Engineer: The target is UPF0235 protein A8O14_11255 from Polynucleobacter: MTPIWLKQTPTGIVLNLHCQPGAKQTKVVGLHDGCLKISLQAPAIENRANEFLLAWLSKQLKIPQKQIQFISGQNSRIKRLEIWSPISPEQIVQQLKP

The starting antibody Fv, numbered sequentially along each chain: VH: QVQLVQSGAEVRKPGASTKVSCKASGYTLTHNRAHWVRQAPGQGLEWMGIINTNDGKTTYAQKLQGRVTMTRDTSTSTVYMELSSLRSEDTAVYYCARYDLGFYSDDLLKQYWGQGTLVTVSS VL: QSVLTQPSSVSGTPGQRVTISCSGSSSNIANTNVNWYQQLPGTAPKLLIYGNNNRQSGVPDRFSGSKSGTSASLAISGLQSEDEADYYCAAKIEDINEMVFGGGTKLTVL

All structures and effects here are predicted; none comes from measurement.

Is the design with VH Asn32Ala, Asp55His and Tyr99Val plus VL Glu94Asp an upgrade?

Analyst: No, a large predicted downgrade, with no reliable pose. In the starting design, VH Asp55 hydrogen-bonds to target Gln74 and VH Tyr99 rests against target Pro10, while the other two positions only graze the target. Disturbing either contact could matter, but the mutations can't be separated.

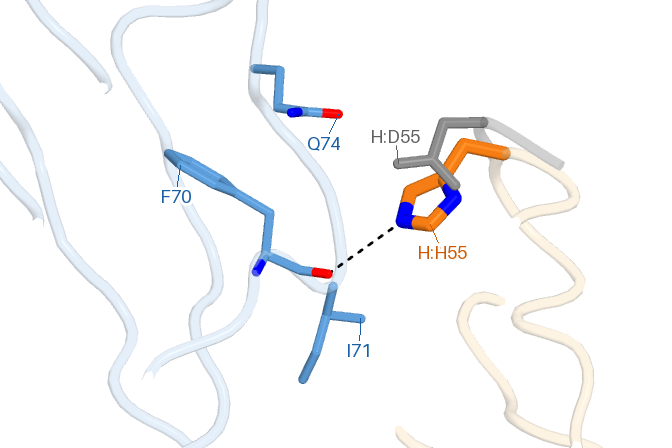
VH Asp55His near target Phe70, Ile71 and Gln74, with the old side chain gray, the new one orange and the target blue. Here and below, any dashes link polar atoms that lie close in one sampled model; a bond that most other predictions lack is treated as absent in the text.

Engineer: Do VH Ser105Pro and VL Glu94Pro cost us any binding?

Analyst: No, the design gains predicted binding and becomes the template. In CDR-H3, VH Pro105 gives up serine's hydrogen bonds to target Pro3 and Ile4, keeps the backbone bond to Lys7, and nestles against Ile4, Asn16 and Gly34. In CDR-L3, glutamate only brushed target Gln67, whereas VL Pro94 bonds through its backbone to Trp84. Proline may usefully stiffen either loop.

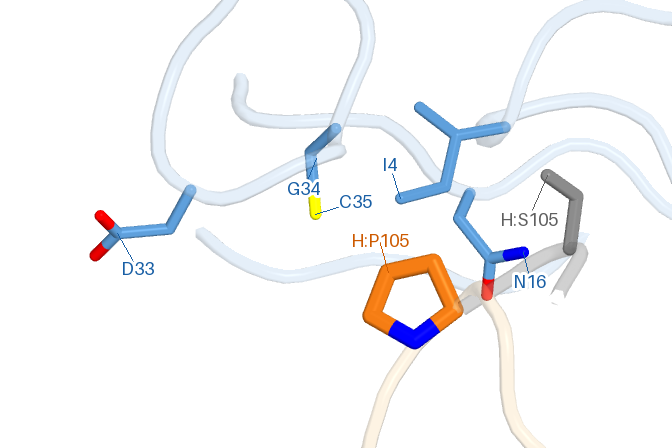
VH Ser105Pro near target Ile4, Asn16 and Gly34, with the old binder laid onto the new pose.

Engineer: Categorise VH Asp106Val and Gln111Leu with VL Asp95Gln: affinity-enhancing, reducing or neutral?

Analyst: Strongly affinity-reducing in the prediction, and the pose becomes uncertain. VH Asp106 lay against target Ile4, VH Gln111 had no stable contact, and VL Asp95 skimmed target Lys66 and Gln67. Such modest contacts don't explain the loss.

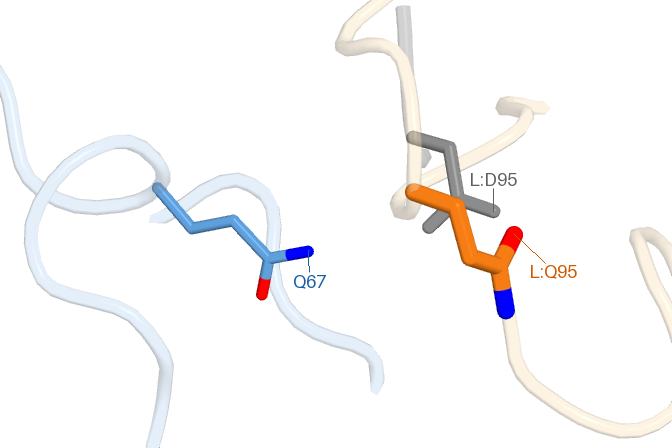
VL Asp95Gln beside target Gln67.

Engineer: Is the variant with VH Tyr104Ser and VL Asn97Arg worse than the template?

Analyst: Yes, it is predicted to be worse. VH Ser104 makes a backbone hydrogen bond to target Lys7, which tyrosine only grazed. VL Arg97 keeps asparagine's contact with target Trp84 and reaches Gln69 with a hydrogen bond. Those apparent gains leave the decline unexplained.

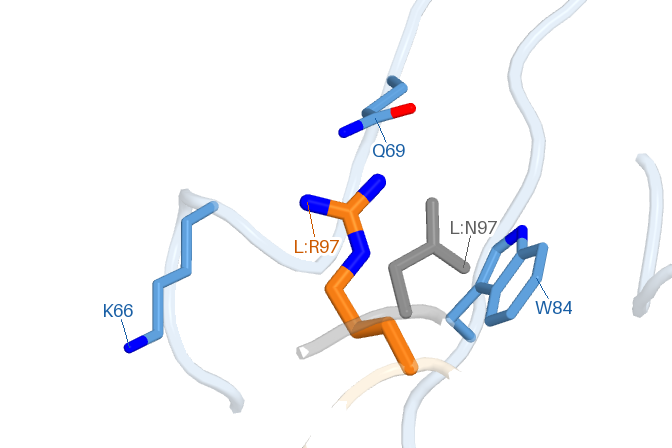
VL Asn97Arg with target Lys66, Gln69 and Trp84.

Engineer: Do we have a worse binder after VH Asn32Lys, Asp55Glu, Tyr104Arg and Leu109Thr?

Analyst: Yes, its predicted binding is far worse. VH Lys32 settles against target Ile71, VH Glu55 trades the Gln74 bond for the Phe70 backbone, and VH Arg104 stays peripheral. The smaller, polar VH Thr109 loses leucine's snug contact with target Pro10. VL Asn35 also loosens from Pro10, and VH Pro105 loses its Lys7 bond, so a weaker grip on that stretch may be responsible.

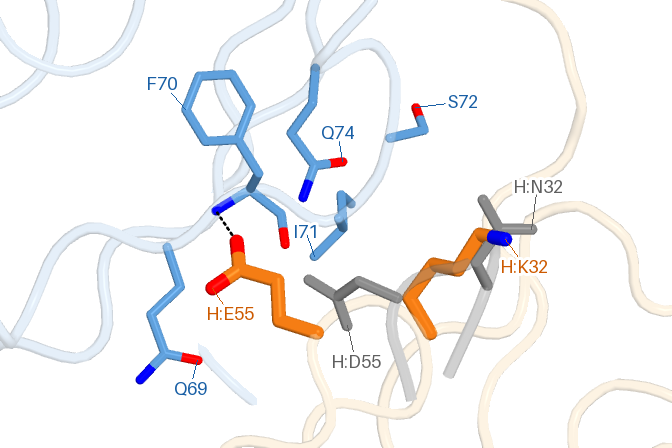
VH Asp55Glu and Asn32Lys along target Gln69 to Ser72 and Gln74.

Engineer: Do VH Asn52Ile and VL Asn35Ile strengthen the hold?

Analyst: No, modelled binding gets much weaker, without a dependable pose. Both asparagines hydrogen-bond to target backbone, VH Asn52 at Phe70 and Ile71 and VL Asn35 at Pro10. Isoleucine's side chain cannot do that, which probably hurts at one or both sites.

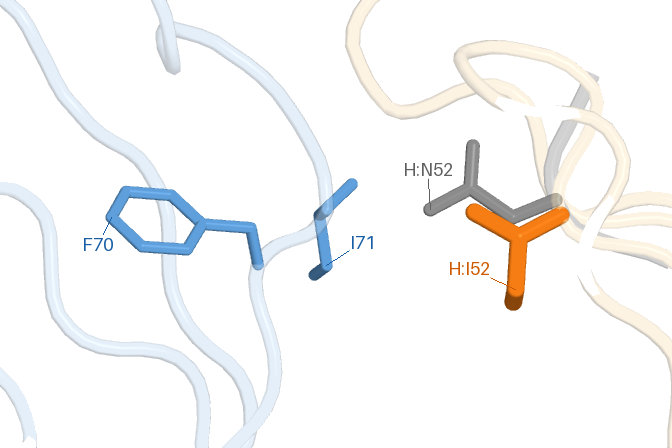
VH Asn52Ile by target Phe70 and Ile71, with the variant laid onto the earlier pose.

Engineer: Are VH Arg33Leu, Tyr99Ser and Asp107Gly with VL Tyr50Trp an upgrade?

Analyst: No, a steep predicted downgrade, and the binder has no convincing placement. Leucine cannot keep VH Arg33's salt bridge to target Glu82. Glycine may loosen the loop where VH Asp107's backbone bonds to target Lys7, and tryptophan may crowd the framework site where VL Tyr50 lies along target Gln8, Thr9 and Pro10. VH Tyr99 was only lightly touching target Thr11.

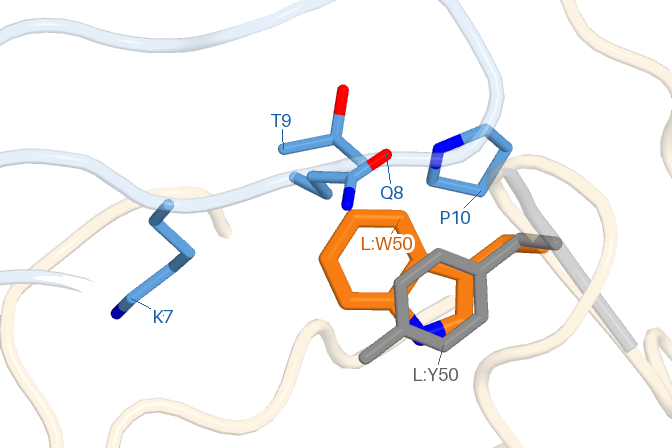
VL Tyr50Trp near target Lys7 to Pro10, with the variant laid onto the earlier pose.

Engineer: Do VH Asp55Trp and Pro105Tyr with VL Tyr50His and Gly51Val cost us binding?

Analyst: Yes, much of the predicted binding is lost, and no trustworthy pose emerges. Bulky rings replace VH Asp55, the partner of target Gln74, and the compact VH Pro105. VL Tyr50 shrinks, while VL Gly51 gains a side chain near target Gln8. Crowding or lost packing could each contribute.

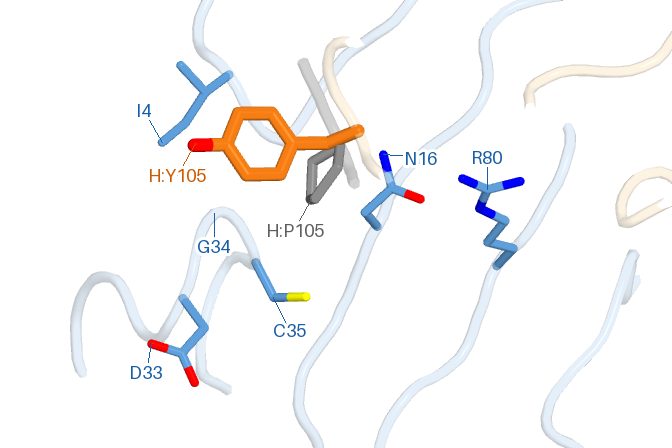
VH Pro105Tyr among target Ile4, Asn16, Asp33 to Cys35 and Arg80.

Engineer: How would you categorise VH Leu109Ile with VL Thr32Arg?

Analyst: Affinity-neutral by prediction, so the template stays. VH Ile109 extends leucine's contact with target Pro10 to Lys7 and Thr9, but VH Leu101 loses its hold on target Lys7, Val14 and Arg80, perhaps cancelling the gain. VL position 32 only skims target Pro86 either way.

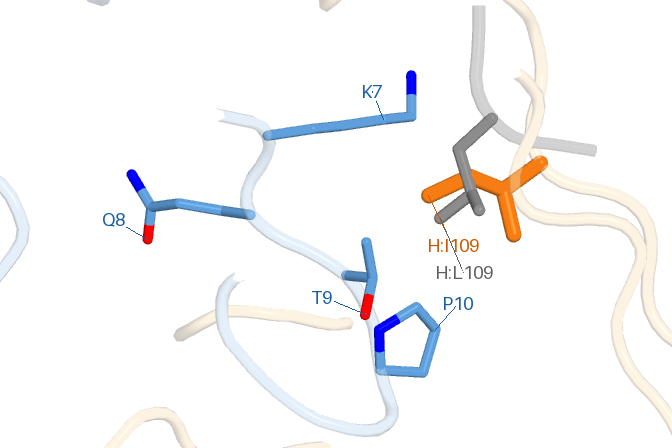
VH Leu109Ile beside target Lys7 to Pro10.

Engineer: Is the variant with VH Arg33Ile, Asp55Asn and Leu101Val plus VL Asn31Pro worse?

Analyst: No, it is predicted to be equivalent, and we keep the template. VH Ile33 swaps the salt bridge for hydrophobic contact with target Ile71 and Trp84, while VH His31 picks up Glu82. VH Asn55 loses the Gln74 bond, the shorter VH Val101 retains only target Thr9, and VL Pro31 drifts from target Pro86. The salt bridge therefore looks replaceable in this combination.

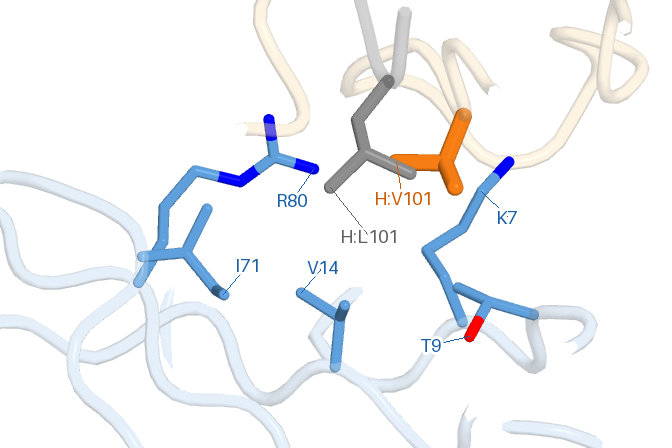
VH Leu101Val with target Lys7, Thr9, Val14, Ile71 and Arg80.

Engineer: Is the binder worse after VH Pro105Ile and VL Tyr50Trp?

Analyst: Yes, it is expected to bind far worse, with no settled pose. Isoleucine removes the ring that fitted against target Ile4, Asn16 and Gly34, and tryptophan adds bulk by target Gln8 to Pro10. Every design replacing VH Pro105 or VL Tyr50 so far fares badly, though neither is changed alone.

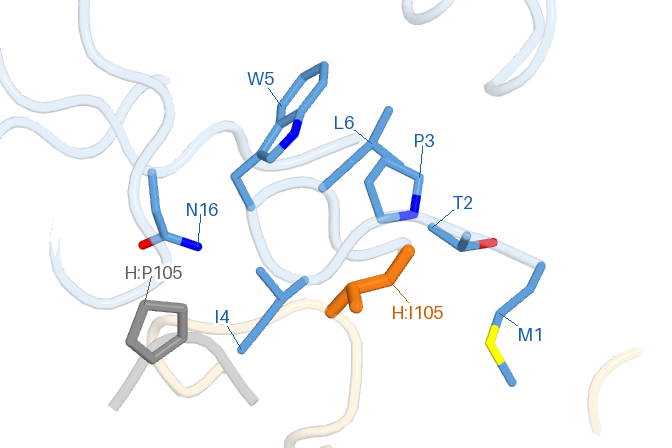
VH Pro105Ile near target Met1 to Leu6 and Asn16, with the variant laid onto the earlier pose.

Engineer: Do VL Asn33Ile, Lys92Phe, Asp95Asn and Asn97Arg strengthen the hold?

Analyst: Yes, they strengthen predicted binding, and this becomes the template. In CDR-L1, VL Asn33 only grazed target Gln8, but isoleucine sits against Thr11, Ser85 and Pro86. VL Phe92 gives up lysine's hydrogen bond to the target Thr11 backbone while staying against Thr11 and Trp84. VL Arg97 keeps Trp84 and bonds to the target Lys66 backbone, and VL Asn95 remains marginal. Better nonpolar cover around Thr11 and Trp84 plausibly helps.

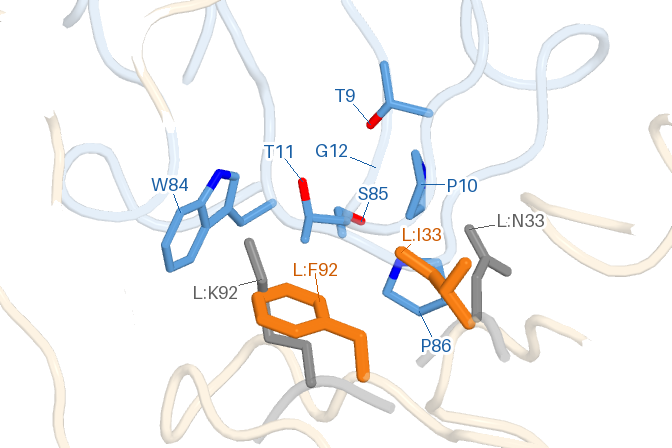
VL Lys92Phe and Asn33Ile against target Thr9 to Gly12 and Trp84 to Pro86.

Engineer: Are VH Tyr99Thr and Tyr104Ser with VL Ile96Leu an upgrade?

Analyst: Yes, a predicted upgrade, and all three carry into the template. VH Thr99 loses tyrosine's contact with target Pro10, VH Ser104 stays peripheral, and VL Leu96, like isoleucine, makes no lasting contact. Elsewhere, VH Asn52 regains a bond to the target Phe70 backbone and VH Leu109 meets target Thr9, so the benefit may be indirect. VH Ser104 and VL Arg97, unfavorable together earlier, now coexist, which suggests that context matters.

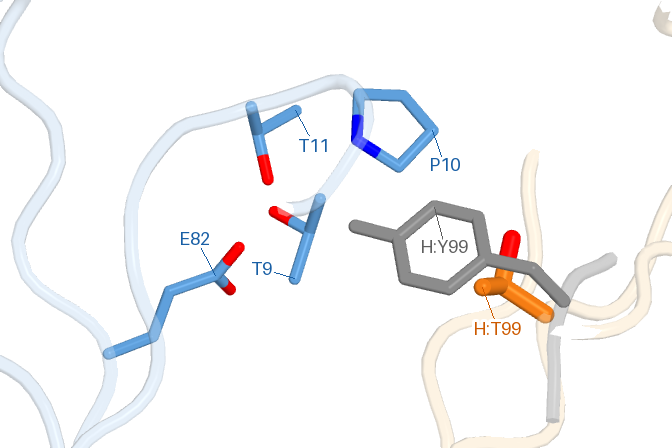
VH Tyr99Thr near target Thr9 to Thr11 and Glu82.

Engineer: Do VL Thr32Gly, Ile33Asn and Phe92Gln cost us anything?

Analyst: Yes, predicted binding is lost. VL Asn33 lacks isoleucine's close fit to target Thr11, Ser85 and Pro86, and VL Gln92 keeps Trp84 but leaves Thr11. VL Gly32 drops a faint contact with target Pro86. Polar side chains seem to cover this patch less well.

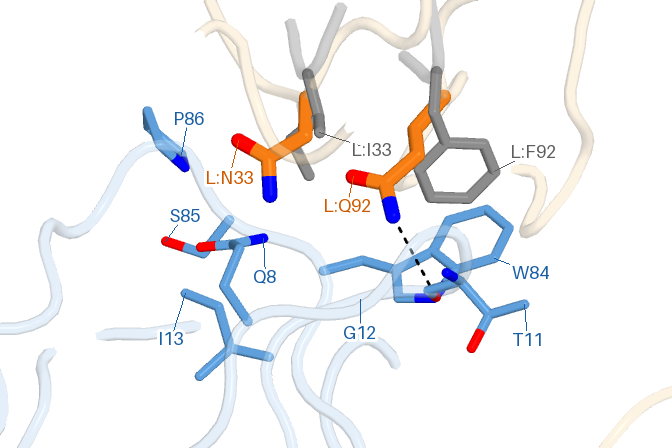
VL Ile33Asn and Phe92Gln around target Thr11 and Trp84 to Pro86.

Engineer: Categorise VL Ile33Asn with Phe92Leu.

Analyst: Sharply affinity-reducing, as modelled. VL Asn33 again makes only glancing contacts. VL Leu92 touches target Trp84 but misses Thr11, and VL Pro94 slips off target Trp84 and Ser85. A hydrophobic residue at VL 92 apparently isn't enough, at least without VL Ile33.

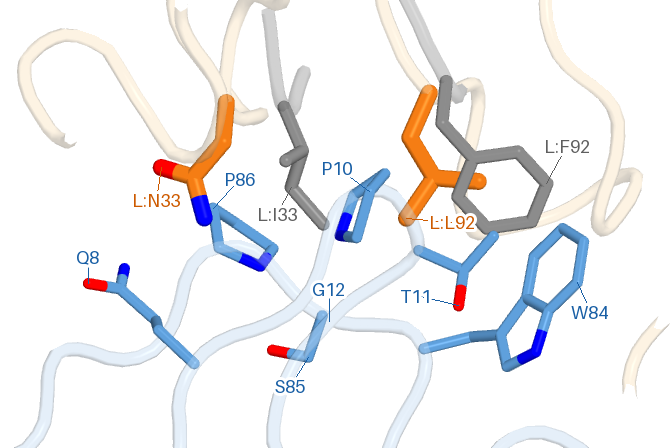
VL Ile33Asn and Phe92Leu near target Pro10 to Gly12 and Trp84 to Pro86.

Engineer: Is the variant with VH Ser104Leu and VL Asn31Gln and Phe92Asp worse than the template?

Analyst: Yes, far worse in the prediction. VH 104 and VL 31 remain marginal contacts. VL Asp92 hydrogen-bonds to target Trp84 but loses Thr11, while VL Pro94 loses its packing and VL Arg97 its bond to target Lys66. VL Ile33 is retained here, which suggests that the phenylalanine ring itself matters.

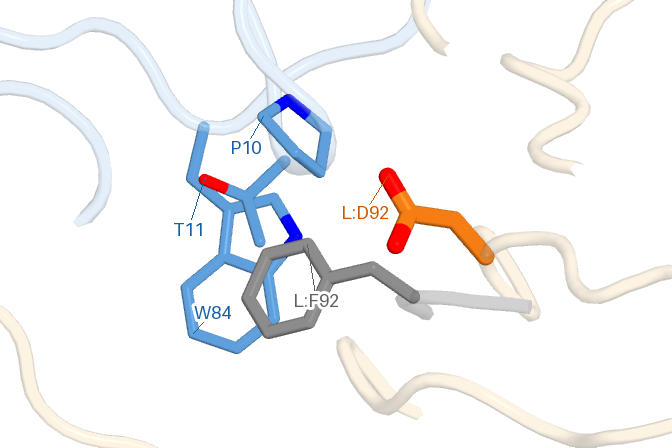
VL Phe92Asp with target Pro10, Thr11 and Trp84.

Engineer: Which design is best overall, and what does this target want?

Analyst: The best is the last template, predicted to bind far better than the start, with a confident interface. It carries VH Tyr99Thr, Tyr104Ser and Ser105Pro, and VL Asn33Ile, Lys92Phe, Glu94Pro, Asp95Asn, Ile96Leu and Asn97Arg: VH: QVQLVQSGAEVRKPGASTKVSCKASGYTLTHNRAHWVRQAPGQGLEWMGIINTNDGKTTYAQKLQGRVTMTRDTSTSTVYMELSSLRSEDTAVYYCARTDLGFSPDDLLKQYWGQGTLVTVSS VL: QSVLTQPSSVSGTPGQRVTISCSGSSSNIANTIVNWYQQLPGTAPKLLIYGNNNRQSGVPDRFSGSKSGTSASLAISGLQSEDEADYYCAAFIPNLREMVFGGGTKLTVL

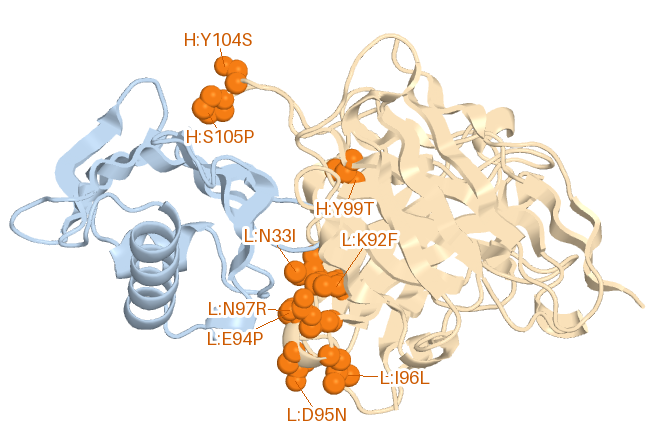
The final complex, with the target pale blue, the binder pale orange and side chains that differ from the start as orange spheres.

Analyst: The predictions favor nonpolar cover over target Thr11 and Trp84 to Pro86, from VL Ile33, aromatic Phe92 and Pro94, with VL Arg97 reaching the Lys66 backbone. They favor compact VH Pro105 against target Asn16 and Gly34, VL Tyr50 along Gln8 to Pro10, and aliphatic side chains at VH 101 and 109. CDR-H3 backbone bonds hold target Lys7 and Arg80, while VH Asn52, VH Asn54 and VL Asn35 supply polar partners for target backbone. VH Arg33 pairs with target Glu82, though that looks replaceable.

They disfavor bulk at VH 105, replacing VL Tyr50, making VH Asn52 and VL Asn35 hydrophobic, and putting smaller or polar residues in place of VL Ile33 and Phe92. Since every design changes several residues, each single-position preference remains an inference.